Student: The target is an ArsR family transcriptional regulator from the TACK group of archaea.

Its sequence is: MSSKKSTLKLFKEKIKPKVSEELLKMTREQASMRSKITKALASGPKTIPEIAREIGVDISIVTWYVLTFVRYDVFEPVEQTEDGYWKYRVVGRR

The starting nanobody is: EVQLVESGGGLVQAGGSLRLSCVASGITLSESMLAWYRQPPGNERDWVATIFKKHPVYADSVKGRFTVSRDNAKNTLYLQMNSLEPEDTATYYCWDGFSNIWGQGTLVTVSS

The predicted pose of the binder on its target:
């Protein structure tokens, strides 16, 4: 085995119980954002600008999260407003 | 390897129009979440628009003037910019939000 420095470094990272602080912070932020958006959607389907205003988060960040969650079937589009924005809801029976 | 290359920037008079292109390789454009950002001289990078499938979203400052779209056959993202103002002067970047890859940018200068 030739590249002992690279292979050993990757192995040490795999057997360590903790991940980098940066990765852990990103994971907690994603879970927090999903919870905030889900709560905002509890009262009915909403557009991305409406969600952003309700949870007090920059619309570009909310856009990324909502559309990412649409890709993974966490949220779904349900109707399009006259100005062209979709309203979203949590996937499931409502 | 994912690569994004912007083009179409240039000098334009206020009130004019310009279309930017971002050609993608290494990804299937129809399955990506793509965005335009811009960085005015001496300032932070600002979000302009994002699109995923049929879901475009715009910054308030550009809604109604800018249109984001894509051509899946050409694997290309577009930004149509109308009614340009001097405040739109910036380097424009495309971004793939799932792979976190940025293009190199294309400069737009809007003169009064």
């Amino acid at each position: 085995m030739s590249s002992k420095k690279s292979t050993l470094k990757l192995f040490k990272e795999k057997i360590k119980p903790k991940v980098s602080e940066e990765l852990l912070k990103m994971t907690r932020e994603q879970a927090s954002m999903r919870s905030k958006i889900t709560k905002a959607l509890a009262s009915g389907p909403k557009t991305i600008p409406e969600i952003a205003r309700e949870i007090g988060v920059d619309i570009s960040i909310v856009t990324w999260y909502v559309l990412t969650f649409v890709r993974y079937d966490v949220f779904e589009p349900v109707e399009q407003t006259e100005d062209g924005y979709w309203k979203y809801r949590v996937v499931g029976r409502r | 390897e994912v690569q994004l290359v912007e083009s179409g920037g240039g000098l334009v008079q206020a009130g004019g129009s310009l279309r930017l292109s971002c050609v993608a390789s290494g990804i299937t454009l129809s399955e990506s979440m793509l965005a335009w950002y811009r960085q005015p001289p001496g300032n932070e990078r600002d979000w302009v628009a994002t699109i995923f499938k049929k879901h475009p979203v715009y910054a308030d400052s550009v809604k109604g003037r800018f249109t984001v779209s894509r051509d899946n056959a050409k694997n290309t993202l577009y930004l149509q910019m109308n009614s340009l103002e001097p405040e739109d002067t910036a380097t424009y970047y495309c971004w793939d939000g799932f792979s976190n890859i940025w293009g190199q940018g294309t400069l737009v200068t809007v003169s009064s």

Where do they meet?

Tutor: The site combines a helical surface, including target Ile59, Thr63, Trp64, Leu67 and Arg71, with strands carrying Tyr85, Trp86 and Tyr88. All structures and mutation effects here are computed, not measured. Nanobody numbering is sequential along the chain.

Student: Say the binder gets phenylalanine in place of Met33 and asparagine in place of Gly97. Gain, loss, or no real change?

Tutor: A large predicted loss. Met33, in CDR1, rests against target Trp64 and Leu67, while the backbone of Gly97, in CDR3, hydrogen-bonds to Trp64. The variant has no reliable pose, perhaps through crowding.

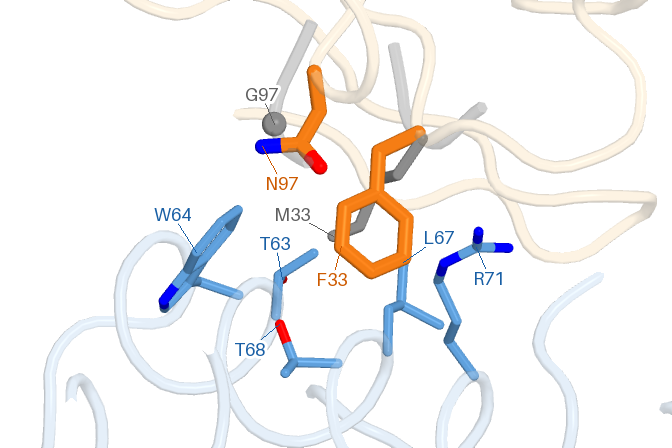
Phe33 and Asn97 near target Trp64 and Leu67, with old side chains gray, new ones orange and target residues blue. Only one of the repeated predictions is pictured each time, with dashes for its possible hydrogen bonds; the text counts only contacts that most of the models share.

Student: What is the verdict on alanine in place of Glu31 and methionine in place of Gly97?

Tutor: Unfavourable; predicted binding falls sharply. Ala31 loses a faint contact with target Arg71. Met97 lies against target Trp64 without glycine's hydrogen bond, and binder Phe98 leaves target Thr68.

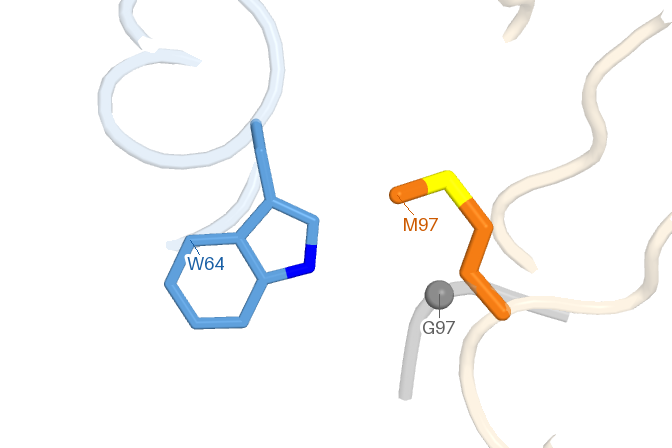
Methionine in place of Gly97, beside target Trp64.

Student: Do glycine in place of Phe52 and tryptophan in place of Tyr58 strengthen binding?

Tutor: No, modelled binding weakens greatly. In CDR2, Phe52 covers target Leu67 and Arg71, and the Tyr58 backbone hydrogen-bonds to target Tyr85. Glycine offers no side chain for packing, but the variant's placement is uncertain.

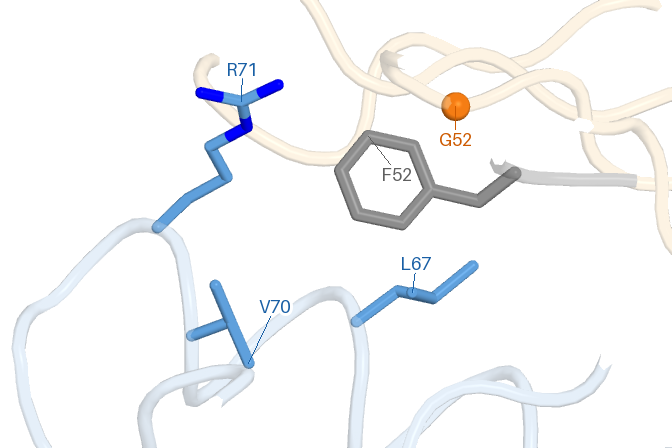
Glycine in place of Phe52, near target Leu67, Val70 and Arg71.

Student: With leucine in place of Met33 and tyrosine in place of Phe52, is the complex more or less stable?

Tutor: It is predicted to be much less stable. Both original residues touch target Leu67, and no dependable pose shows what their replacements do.

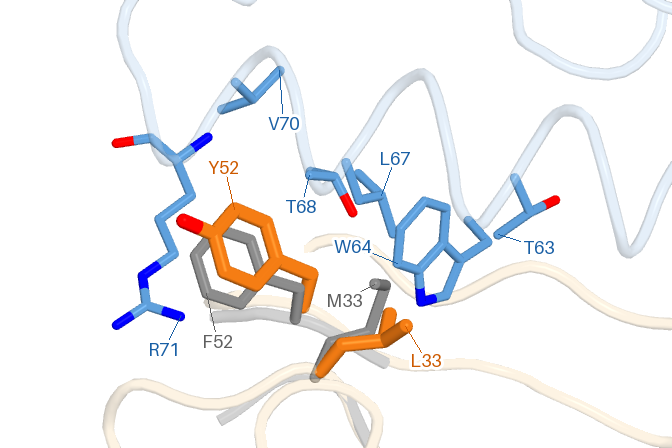
Leu33 and Tyr52 laid onto the earlier pose, near target Trp64, Leu67 and Arg71.

Student: Suppose we put glutamine in place of Lys54 and lysine in place of Asn100. Gain or loss?

Tutor: A predicted gain, and both carry forward into the best design so far. Gln54 keeps the backbone hydrogen bond to target Trp86. Lys100 grazes target Trp64, where asparagine had no steady contact, and binder Met33 now reaches target Thr68. Neither mutation can take sole credit.

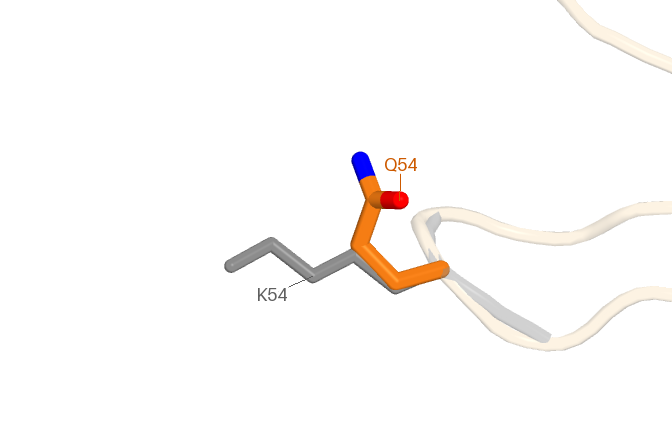
Glutamine in place of Lys54, with no target residue close enough to draw.

Student: How would you judge tyrosine in place of Phe52 alone?

Tutor: Neutral; predicted binding is flat, so Phe52 stays. Either ring covers target Leu67 and Arg71. This suggests Leu33 was the trouble in the earlier pair, though the background differs.

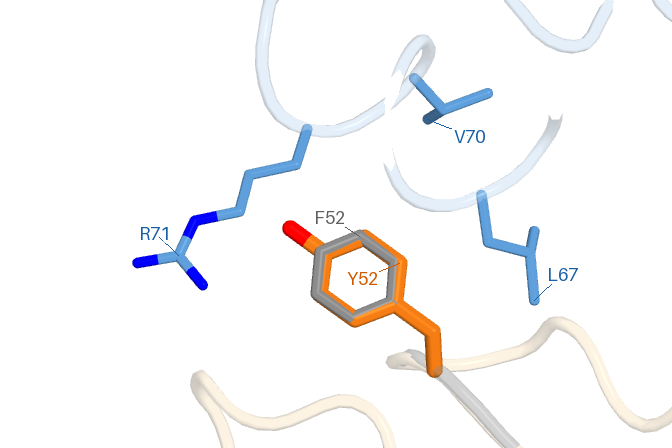
Tyrosine in place of Phe52, beside target Leu67, Val70 and Arg71.

Student: Do isoleucine in place of Leu29 and lysine in place of Gly97 beat the best design so far?

Tutor: No, computed binding is far weaker. Position 29 has no steady target contact either way. Lys97, like methionine, trades the backbone hydrogen bond to target Trp64 for packing, so that bond may need glycine's small size or flexibility.

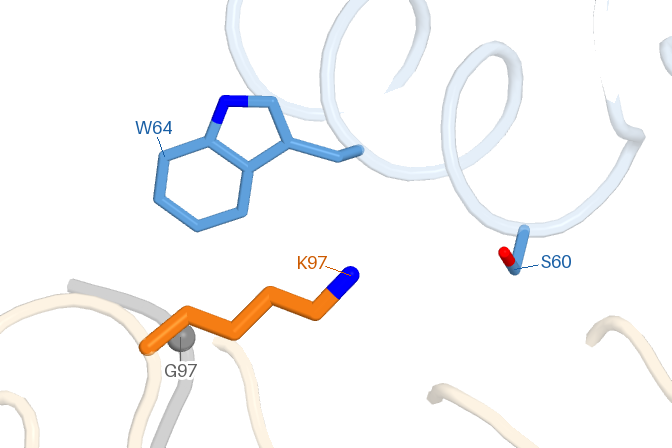
Lysine in place of Gly97, near target Ser60 and Trp64.

Student: Would arginine in place of Thr50 and asparagine in place of His55 make the complex more or less stable?

Tutor: Far less stable in the prediction. Thr50 touches target Thr63, while His55 nestles among target Leu67, Pro77, Trp86 and Tyr88, hydrogen-bonding to the last. Arginine may be too long, or asparagine too small, but no trustworthy pose emerges.

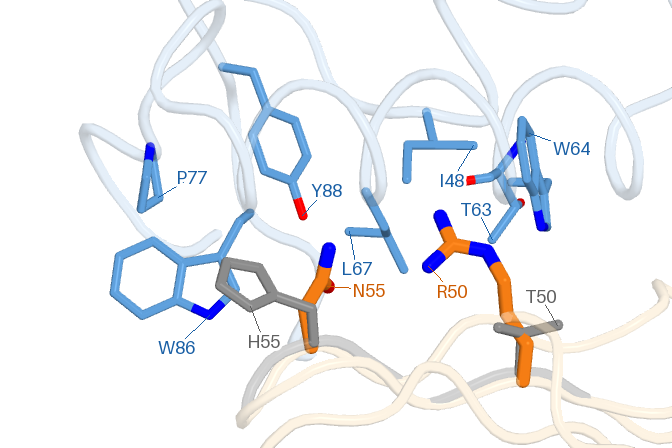
Arg50 and Asn55 laid onto the earlier pose, near target Thr63, Trp86 and Tyr88.

Student: Say we use valine in place of Phe52 and aspartate in place of Tyr58. Gain or loss?

Tutor: A large computed loss. The binder shifts, with Val52 touching target Val70 as well as Leu67 and Arg71. Asp58 loses the bond to target Tyr85, and binder Thr50 leaves target Thr63.

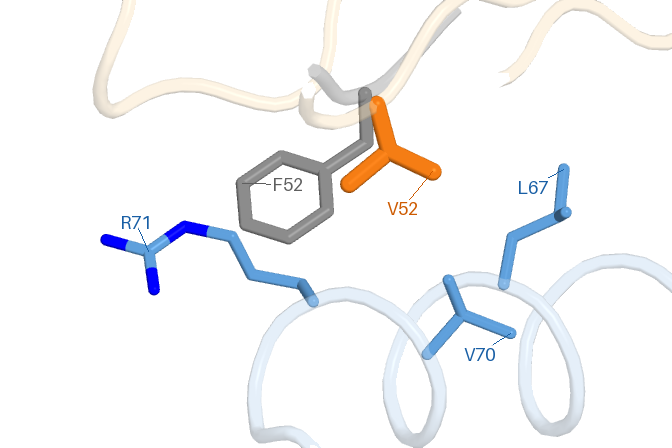
Valine in place of Phe52 near target Leu67, Val70 and Arg71, with the old binder laid onto the new pose.

Student: Your verdict on isoleucine in place of Val57 and asparagine in place of Tyr58?

Tutor: Unfavourable; expected binding drops steeply. Ile57 keeps valine's contacts with target Ile48, Ile59, Thr63 and Tyr85 and adds Pro49. Asn58 only brushes target Tyr85, and the lost hydrogen bond may outweigh the added packing.

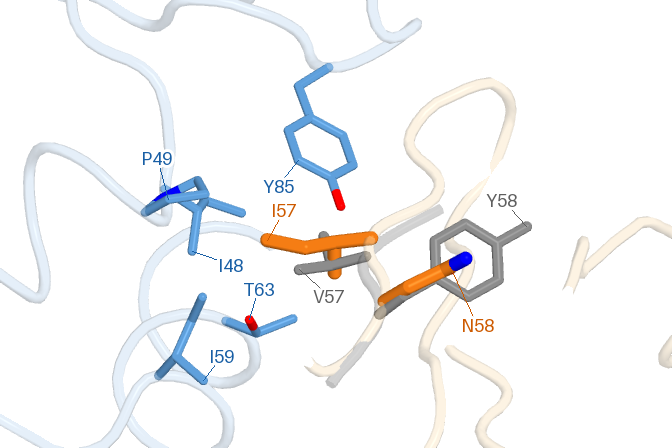
Ile57 and Asn58 near target Ile48, Pro49, Ile59 and Tyr85.

Student: Does leucine in place of Phe98 bring stronger binding?

Tutor: No, predicted binding weakens. The ring lies against target Thr68 and Arg71, whereas the smaller leucine just skims Arg71. A new backbone hydrogen bond between binder Glu31 and that arginine apparently fails to compensate.

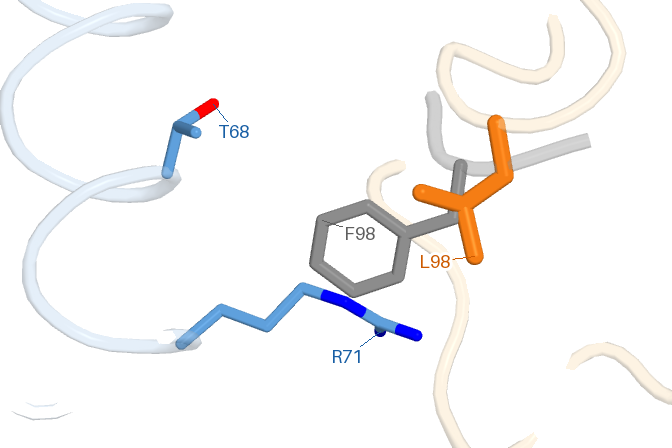
Leucine in place of Phe98, near target Thr68 and Arg71.

Student: With glycine in place of Pro56, how stable is the complex?

Tutor: About equally stable, as modelled, so proline stays. Both residues scarcely reach target Tyr85. Binder Gln54 loses its bond to target Trp86 at no evident cost.

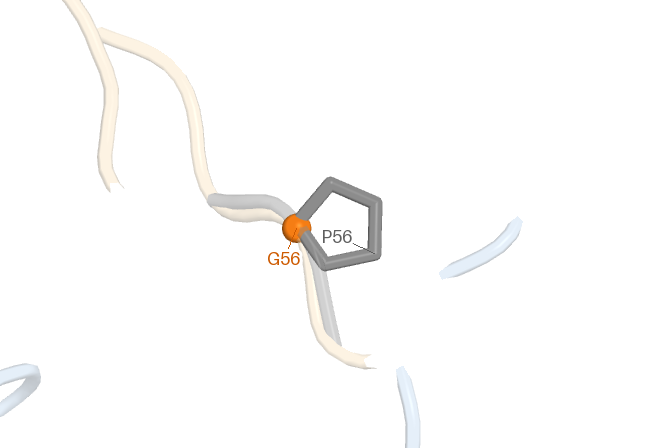
Glycine in place of Pro56, with no target residue close enough to draw.

Student: Imagine tyrosine in place of Phe52 and isoleucine in place of Phe98. Gain, loss, or no real change?

Tutor: No real predicted change, and neither is kept. The pose moves, however. Tyr52 now meets target Gly84 and Tyr85, Ile98 meets target Pro77 and Trp86, and binder Gly97 loses its hydrogen bond. This says little about isoleucine in the original arrangement.

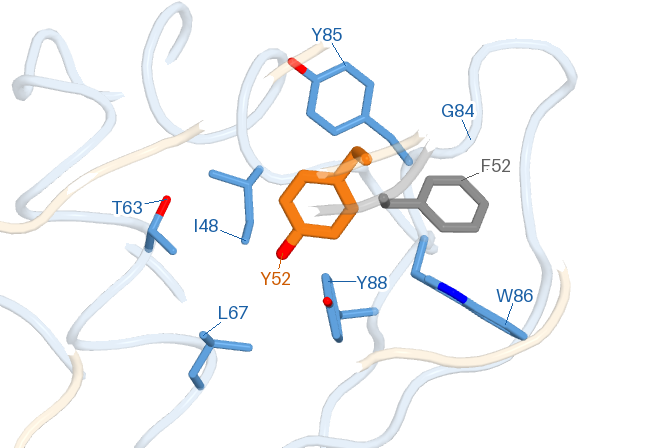
Tyrosine in place of Phe52 near target Gly84 and Tyr85, with the old binder laid onto the new pose.

Student: How do you rate lysine in place of Tyr58?

Tutor: Unfavourable; modelled binding goes down. The backbone bond to target Tyr85 survives, but binder Lys63 stops packing against that residue. Tyrosine may help arrange its neighbours.

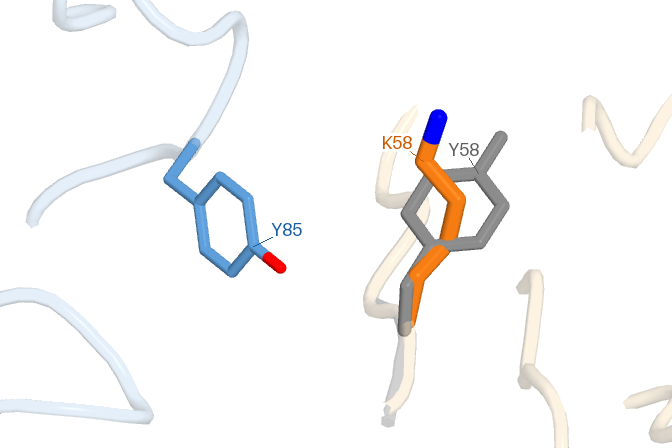
Lysine in place of Tyr58, beside target Tyr85.

Student: Do tyrosine in place of Thr50 and tryptophan in place of Phe98 give stronger binding?

Tutor: No, it is predicted to be much weaker. Both mutations add bulk where the binder already meets the helix, at target Thr63, Thr68 and Arg71. Crowding is plausible, but the pose is too uncertain to tell.

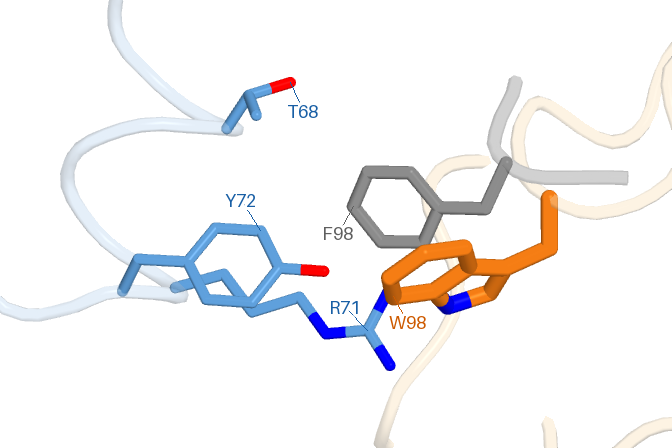
Tryptophan in place of Phe98, laid onto the earlier pose near target Thr68, Arg71 and Tyr72.

Student: With phenylalanine in place of Val57 and methionine in place of Lys100, is the complex more or less stable?

Tutor: Much less stable in the model. A ring may overfill valine's space near target Ile48 and Ile59, though the change at position 100, beside target Trp64, could also matter. The variant cannot be placed reliably.

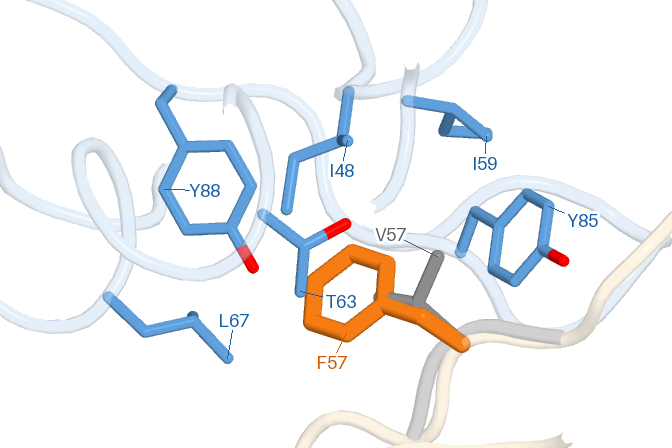
Phenylalanine in place of Val57, laid onto the earlier pose near target Ile48, Ile59, Thr63 and Tyr85.

Student: Say we put lysine in place of Pro56. Gain, loss, or no real change?

Tutor: A predicted gain, and Lys56 joins the best design so far. Like proline, it only grazes target Tyr85, and binder Gln54 again loses its bond to target Trp86. These contacts do not explain the improvement.

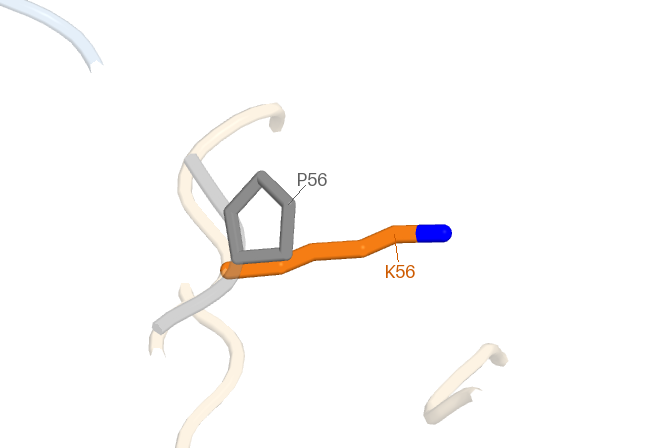
Lysine in place of Pro56, with no target residue close enough to draw.

Student: What is the verdict on glutamate in place of Lys56 and arginine in place of Lys100?

Tutor: Neutral; computed binding is flat, so both lysines stay. Glu56 remains at the fringe of target Tyr85. Lys100 by now rests against target Trp64, which arginine only skims. Positive charge at position 56 seems unnecessary, although the two mutations could offset each other.

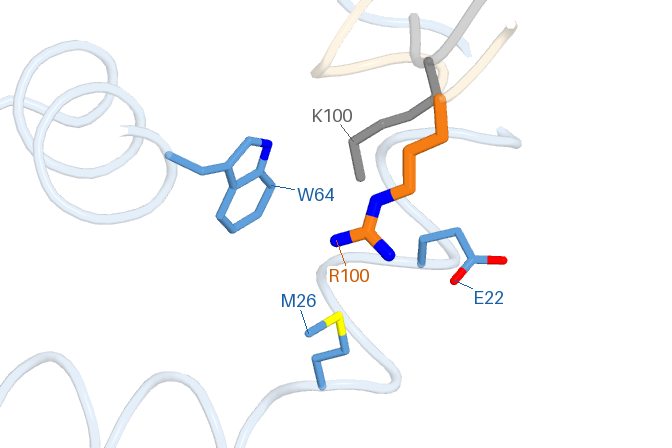
Arginine in place of Lys100, near target Glu22, Met26 and Trp64.

Student: Which design is best overall?

Tutor: The one carrying Gln54, Lys56 and Lys100. It is predicted to bind better than the starting nanobody, and its interface is modelled with confidence.

Its sequence is: EVQLVESGGGLVQAGGSLRLSCVASGITLSESMLAWYRQPPGNERDWVATIFKQHKVYADSVKGRFTVSRDNAKNTLYLQMNSLEPEDTATYYCWDGFSKIWGQGTLVTVSS

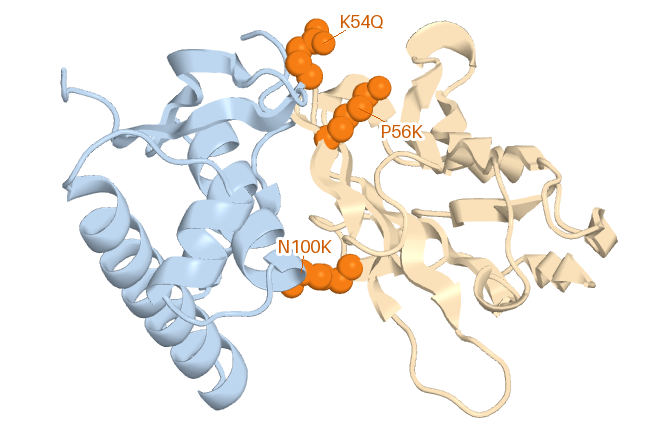
The final complex, with the target pale blue, the binder pale orange and the side chains that differ from the start as orange spheres.

Student: So what does this target want from a binder?

Tutor: The predictions favour snug, largely nonpolar packing against the helix. That means binder Met33 and Trp95 against target Trp64, phenylalanine or tyrosine at position 52 over target Leu67 and Arg71, and Phe98 beside that arginine. Binder Trp47 and Thr50 cover target Ile59, Ser60 and Thr63, while glycine at 97 allows a backbone hydrogen bond to target Trp64.

Toward the strands, they favour binder His55 hydrogen-bonding to target Tyr88, a compact hydrophobic residue such as valine at 57, and Tyr58 beside target Tyr85. They argue against replacing Gly97 or Tyr58, removing the ring at 52, using leucine at 98, or adding much bulk at 33, 50 or 57, though most of that evidence comes from paired mutations. The predicted gains come at the edge of the interface, from variants with long polar side chains at 54, 56 and 100 and the central residues left intact.